User: A phenylalanine sits among aliphatic side chains on the strands of my target, a bacterial PAS domain-containing protein, with acidic residues nearby. What suits such a site?

The target: MDKHEHRAELVSGFLKEQKEIFDLSDQGIYAFLDDDCRVCNSKFAKMLGYDSPEEWFKVNVKGAFPSVFLANKSQQTLVNAYQRAIEKGVGSTIEVTWKKKSGGDVDTTVILVPVAYQGHTFALHFVS

The starting 90-residue minibinder: GEEEEAALRQRVENVRGLLDVVMRQVPAVARKRRRERGESGGDDSASYSELPEGLRNLVDYLHATLEANPDVLAALSQEEKDSFFSIFDN

Backbone model:
Amino acid sequence: MDKHEHRAELVSGFLKEQKEIFDLSDQGIYAFLDDDCRVCNSKFAKMLGYDSPEEWFKVNVKGAFPSVFLANKSQQTLVNAYQRAIEKGVGSTIEVTWKKKSGGDVDTTVILVPVAYQGHTFALHFVS
Amino acid sequence: GEEEEAALRQRVENVRGLLDVVMRQVPAVARKRRRERGESGGDDSASYSELPEGLRNLVDYLHATLEANPDVLAALSQEEKDSFFSIFDN
């Protein structure tokens, strides 16, 4: 099994474990392991102006998720919180401004939670 | 000092955010479980064993965080503590 097939299975399994909270939450949610291993709920996709989580996932981030989705002022804030979560197992509450598909901005509060799954740490983000 | 107090306040704020995430999901789970049983009415509480795996993972993370950070736990209100720890009651 090559690395891409393993990654796809990993994300699918993680989503199955999280699916009820993704579907039931009144918040936008996305989980992030890396640029190619990410998933969101419908509320998050719609918050940014995407038609579906699949459309959001298909956006080519060119190895740079923060510059594609975040306003400049929020990029380092999110990167720092992400690194604390992965490296130290520490969650954060931060303020993040996102770029919408349409070109406008949306200001949000993000609660970032590190969640272990099968030897990996996913960064689970609750956005409102 | 002031810097130590500010750092604690930030850690407490981070934990309160996580507590809010967890506690917003519990009524939604309770309502879903009642629907699955065909019941109308009842309270919006759910025990640990009733939680979906994803929510149990968040509860476990918050619980471990509070155990590792007694100063943060002590700074929470009694209402906040009662709300969270009631999840472990049967």

Advisor: That is target F126, and the binder meets the surface around it with helices 1 and 2. None of these binders has been made or assayed; structures and outcomes alike are predictions.

User: Each round makes a swap in the parent sequence, the best design so far. Binder R24, on helix 1, forms a salt bridge with target D26. Is binding preserved with R24E?

Advisor: No, predicted binding is reduced. The variant has no reliable pose, but placing an acid beside target D26 probably turns attraction into repulsion.

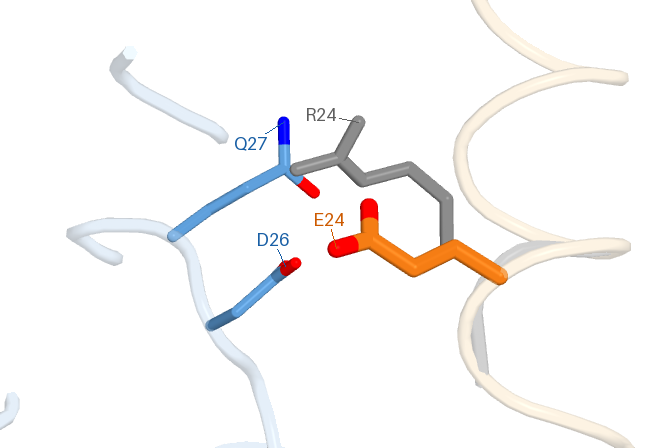
R24E overlaid on the parent's pose near target D26 and Q27, with the old side chain gray, the new one orange and target residues blue. Each close-up shows one of several predicted models, with close polar atoms joined by dashes; the text goes by what most predictions agree on, which may be fewer bonds.

User: Binder L58, on helix 2, rests against target V113 and F126. Does L58T reduce affinity?

Advisor: No, computed affinity is about level, so L58 stays. Threonine keeps target V113 but loses F126, while binder N57 picks up target V115, which may compensate.

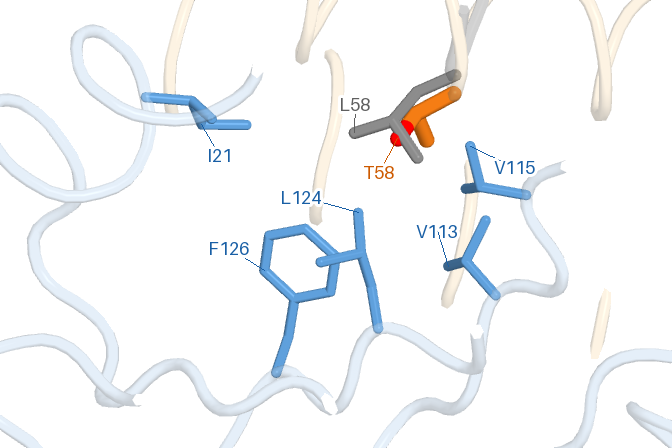
L58T with target V113, V115 and F126.

User: Binder V21, on helix 1, nestles against target I111 and F126. Does V21F bind more tightly than the parent sequence?

Advisor: No; modelled binding is weaker. Its placement is uncertain, though the ring may be too large for the space valine fills.

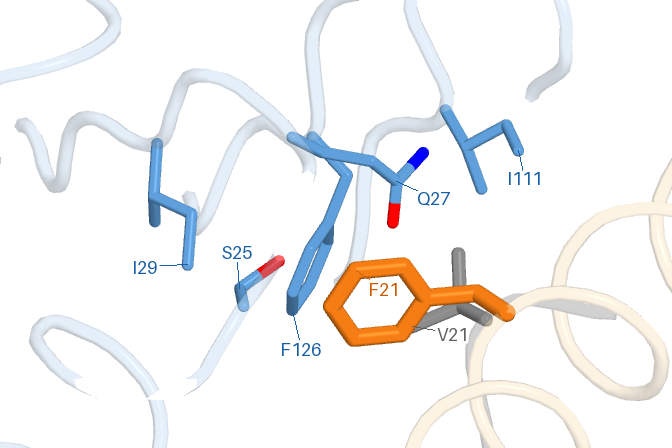
V21F overlaid on the parent's pose near target I111 and F126.

User: Binder G54, on helix 2, shares a backbone-to-backbone hydrogen bond with target E17. Does binding survive G54Q?

Advisor: It is predicted to fall sharply. No trustworthy pose emerges, but this close approach to the target helix plausibly leaves no room for glutamine.

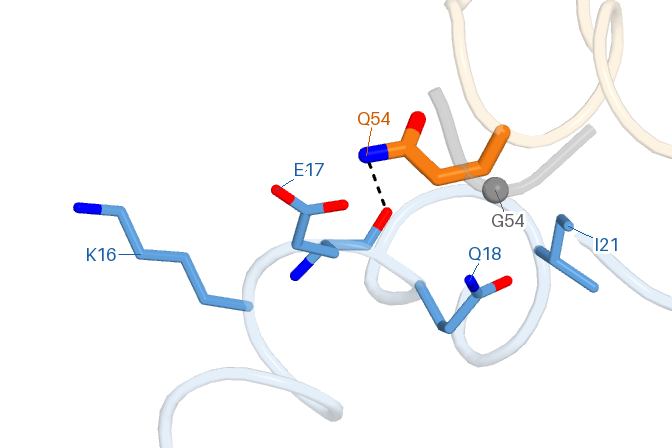
G54Q with target E17, Q18 and I21.

User: Binder E13, on helix 1, only grazes target T93. Does E13K lower affinity?

Advisor: No, it raises predicted affinity greatly and joins the parent sequence. Lysine forms a salt bridge with target E95, lies against T93 and hydrogen-bonds to it through the backbone. Binder Q10 and N14 also gain hydrogen bonds to target T93. Matching the charge likely settles the helix against this strand.

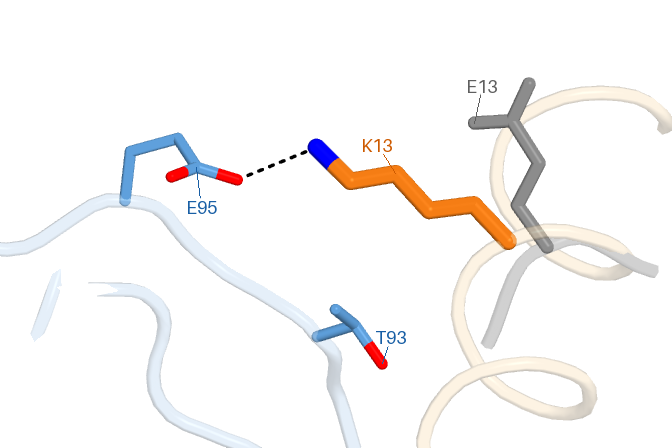
E13K with target T93 and E95.

User: With binder K13 now engaging target T93 and E95, does K13I tighten binding?

Advisor: No; computed binding is weaker, so K13 stays. Isoleucine keeps the contacts with target T93, but the salt bridge goes, as does binder N14's backbone hydrogen bond to T93. That suggests the charge matters beyond packing alone.

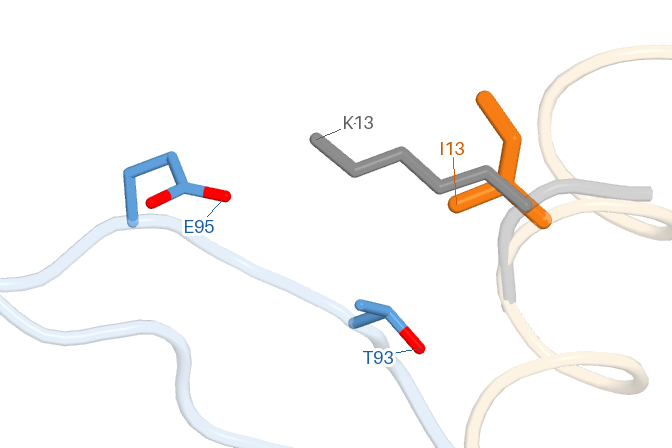
K13I with target T93 and E95.

User: Binder Y61, on helix 2, hydrogen-bonds to the backbone of target G89 and G91 and covers V113 and P114. Is binding preserved with Y61E?

Advisor: No, it is expected to drop. Glutamate merely brushes target G89, and binder L58 loses touch with target V113. Tyrosine seems to suit this spot because its ring covers nonpolar surface while its hydroxyl reaches the loop.

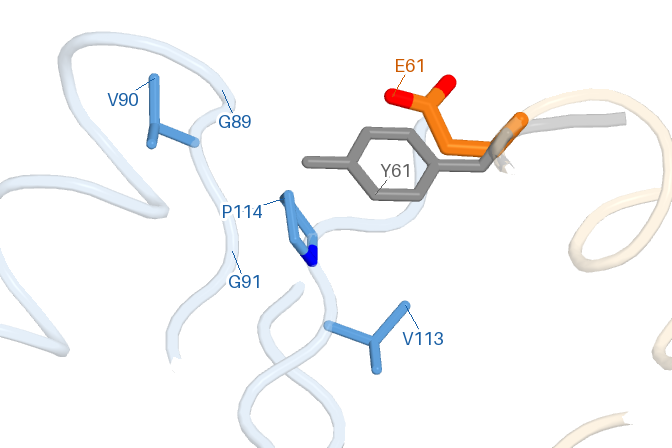
Y61E with target G89, G91, V113 and P114.

User: Binder G17, on helix 1, has only glancing contact with target T93 and I111. Does G17R reduce affinity?

Advisor: Yes, predicted affinity falls steeply, and the binder cannot be placed with confidence. Glycine probably lets the helix lie close to the sheet, so sparse contact need not mean spare room.

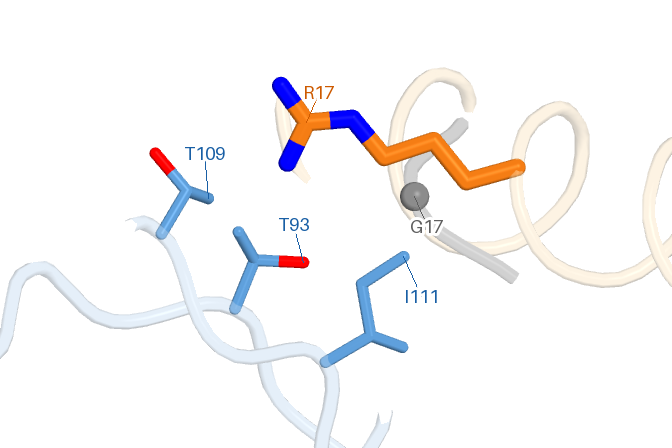
G17R with target T93, T109 and I111.

User: Binder E53, on helix 2, leans on target E17 despite their like charges. Does E53R bind more tightly?

Advisor: No, modelled binding is essentially unchanged, and E53 stays. Arginine keeps the contact and adds a salt bridge with target E17, so the contacts don't explain the flat result.

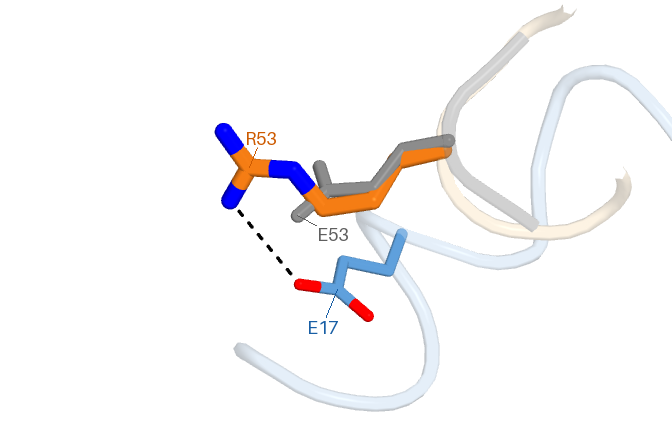
E53R with target E17.

User: Binder A46 lies in a loop, without lasting target contact. Is binding preserved with A46V?

Advisor: Yes, essentially preserved in the prediction. Valine doesn't engage the target either, presumably being too distant, and is not carried forward.

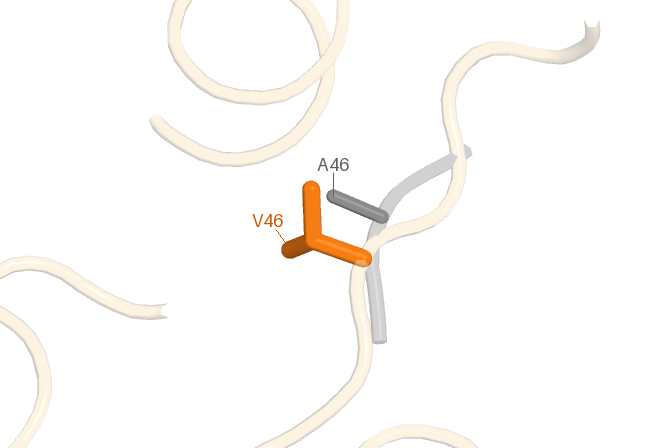
A46V, with no target residue near enough to draw.

User: Back to binder V21, against target I111 and F126. Does V21T bind more tightly than the parent sequence?

Advisor: No; predicted binding is weaker. Threonine holds target F126 but loses I111. It is about valine's size but polar, so together with V21F this suggests a need for something both compact and nonpolar.

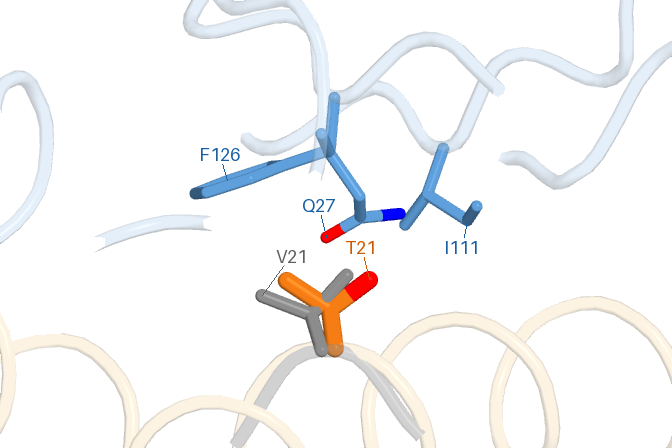
V21T with target Q27, I111 and F126.

User: Binder Q10, on helix 1, hydrogen-bonds to the backbone of target T93. Does binding hold up with Q10R?

Advisor: No, computed binding is much reduced. Arginine finds no stable contact, and binder N14 loses its backbone hydrogen bond to target T93. In this parent sequence, glutamine may help steady its neighbor against the strand.

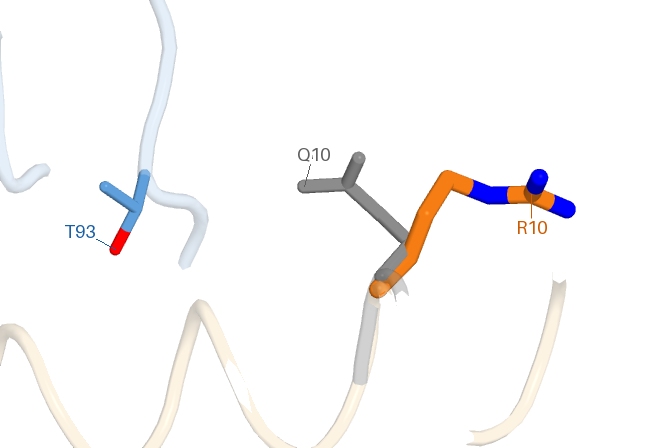
Q10R with target T93.

User: Binder N57, on helix 2, now just skims target E17 and Q18. Does N57K reduce affinity?

Advisor: No, predicted affinity rises greatly, and K57 enters the parent sequence. Lysine lies along target E17, forms a salt bridge with it and hydrogen-bonds to the backbone of A116. Its reach and positive charge likely let it serve both partners.

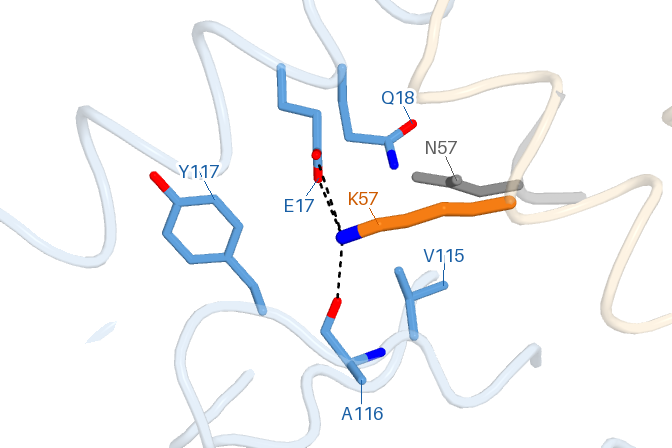
N57K with target E17, Q18 and A116.

User: Binder Q25, on helix 1, touches target I21 and S25, with a hydrogen bond to the serine. Does Q25L bind more tightly?

Advisor: Yes, it is modelled to bind more tightly, and the swap is kept. Leucine gives up the hydrogen bond but contacts target L24 as well as I21 and S25. Covering that largely nonpolar patch is apparently worth more than the polar bond.

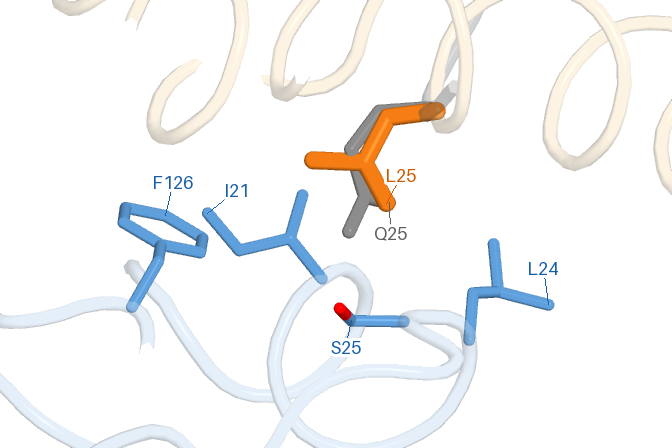
Q25L with target I21, L24 and S25.

User: Binder Q10 still bonds to the backbone of target T93. Is binding preserved with Q10R in this updated parent sequence?

Advisor: Yes, predicted binding is essentially preserved, though Q10 stays. Arginine again has no stable partner, but this time binder N14 loses nothing. Perhaps an interface carrying both K57 and L25 tolerates the swap better; neither can be credited alone.

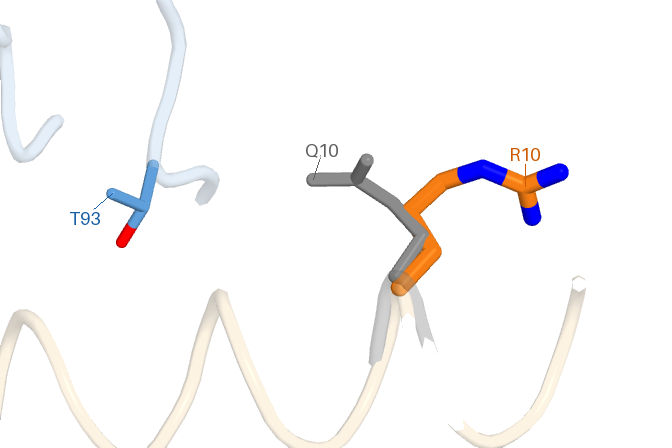
Q10R with target T93.

User: Binder S49, in a loop, makes no consistent target contact. Does S49D reduce affinity?

Advisor: No, it leaves expected affinity about as is, and S49 stays. Aspartate also finds no partner, so its charge probably matters little here.

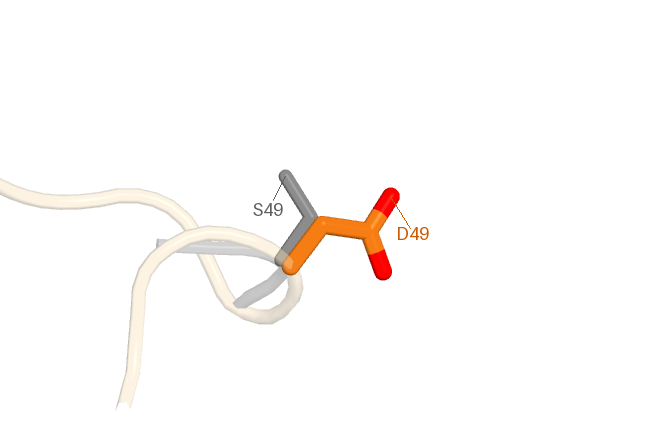
S49D, with no target residue near enough to draw.

User: Which design ranks best overall?

Advisor: The one carrying E13K, Q25L and N57K. It is predicted to bind far better than the start, with a confidently modelled interface.

Its sequence: GEEEEAALRQRVKNVRGLLDVVMRLVPAVARKRRRERGESGGDDSASYSELPEGLRKLVDYLHATLEANPDVLAALSQEEKDSFFSIFDN

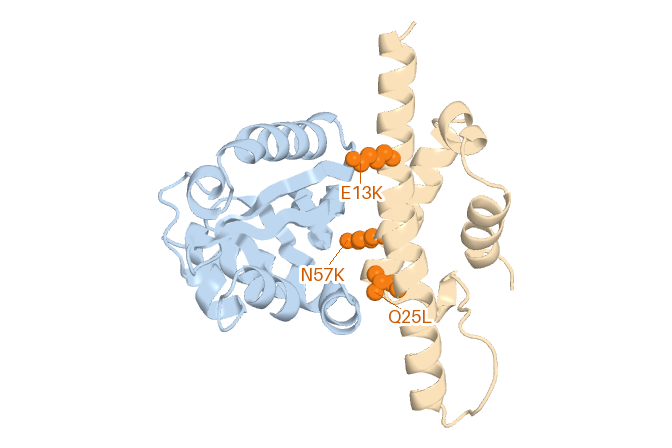
The whole final complex, with the target pale blue, the binder pale orange and side chains that differ from the start as orange spheres.

User: What does this target want from a binder?

Advisor: The predictions favor a nonpolar center with positive charges around it. In the center, they favor compact valine at binder position 21 against target I111 and F126, leucine at binder 25 against target I21 and L24, and tyrosine at binder 61 for both packing and hydrogen bonds. Binder L18, L55 and L58 complete that surface, though position 58 tolerates threonine.

At the rim, they favor binder K13, R24 and K57 facing target E95, D26 and E17, respectively. Binder K32 and R33 pair with target E20, though no swap probes them. Binder Q10 and N14 supply hydrogen bonds to target T93, with the glutamine's importance depending on the rest of the sequence.

They disfavor long side chains in place of binder G17 and G54, a ring or polar group at binder 21, and glutamate at binder 13, 24 or 61. The loop swaps at binder 46 and 49 bring no clear predicted gain, and neither does a new salt bridge from binder 53.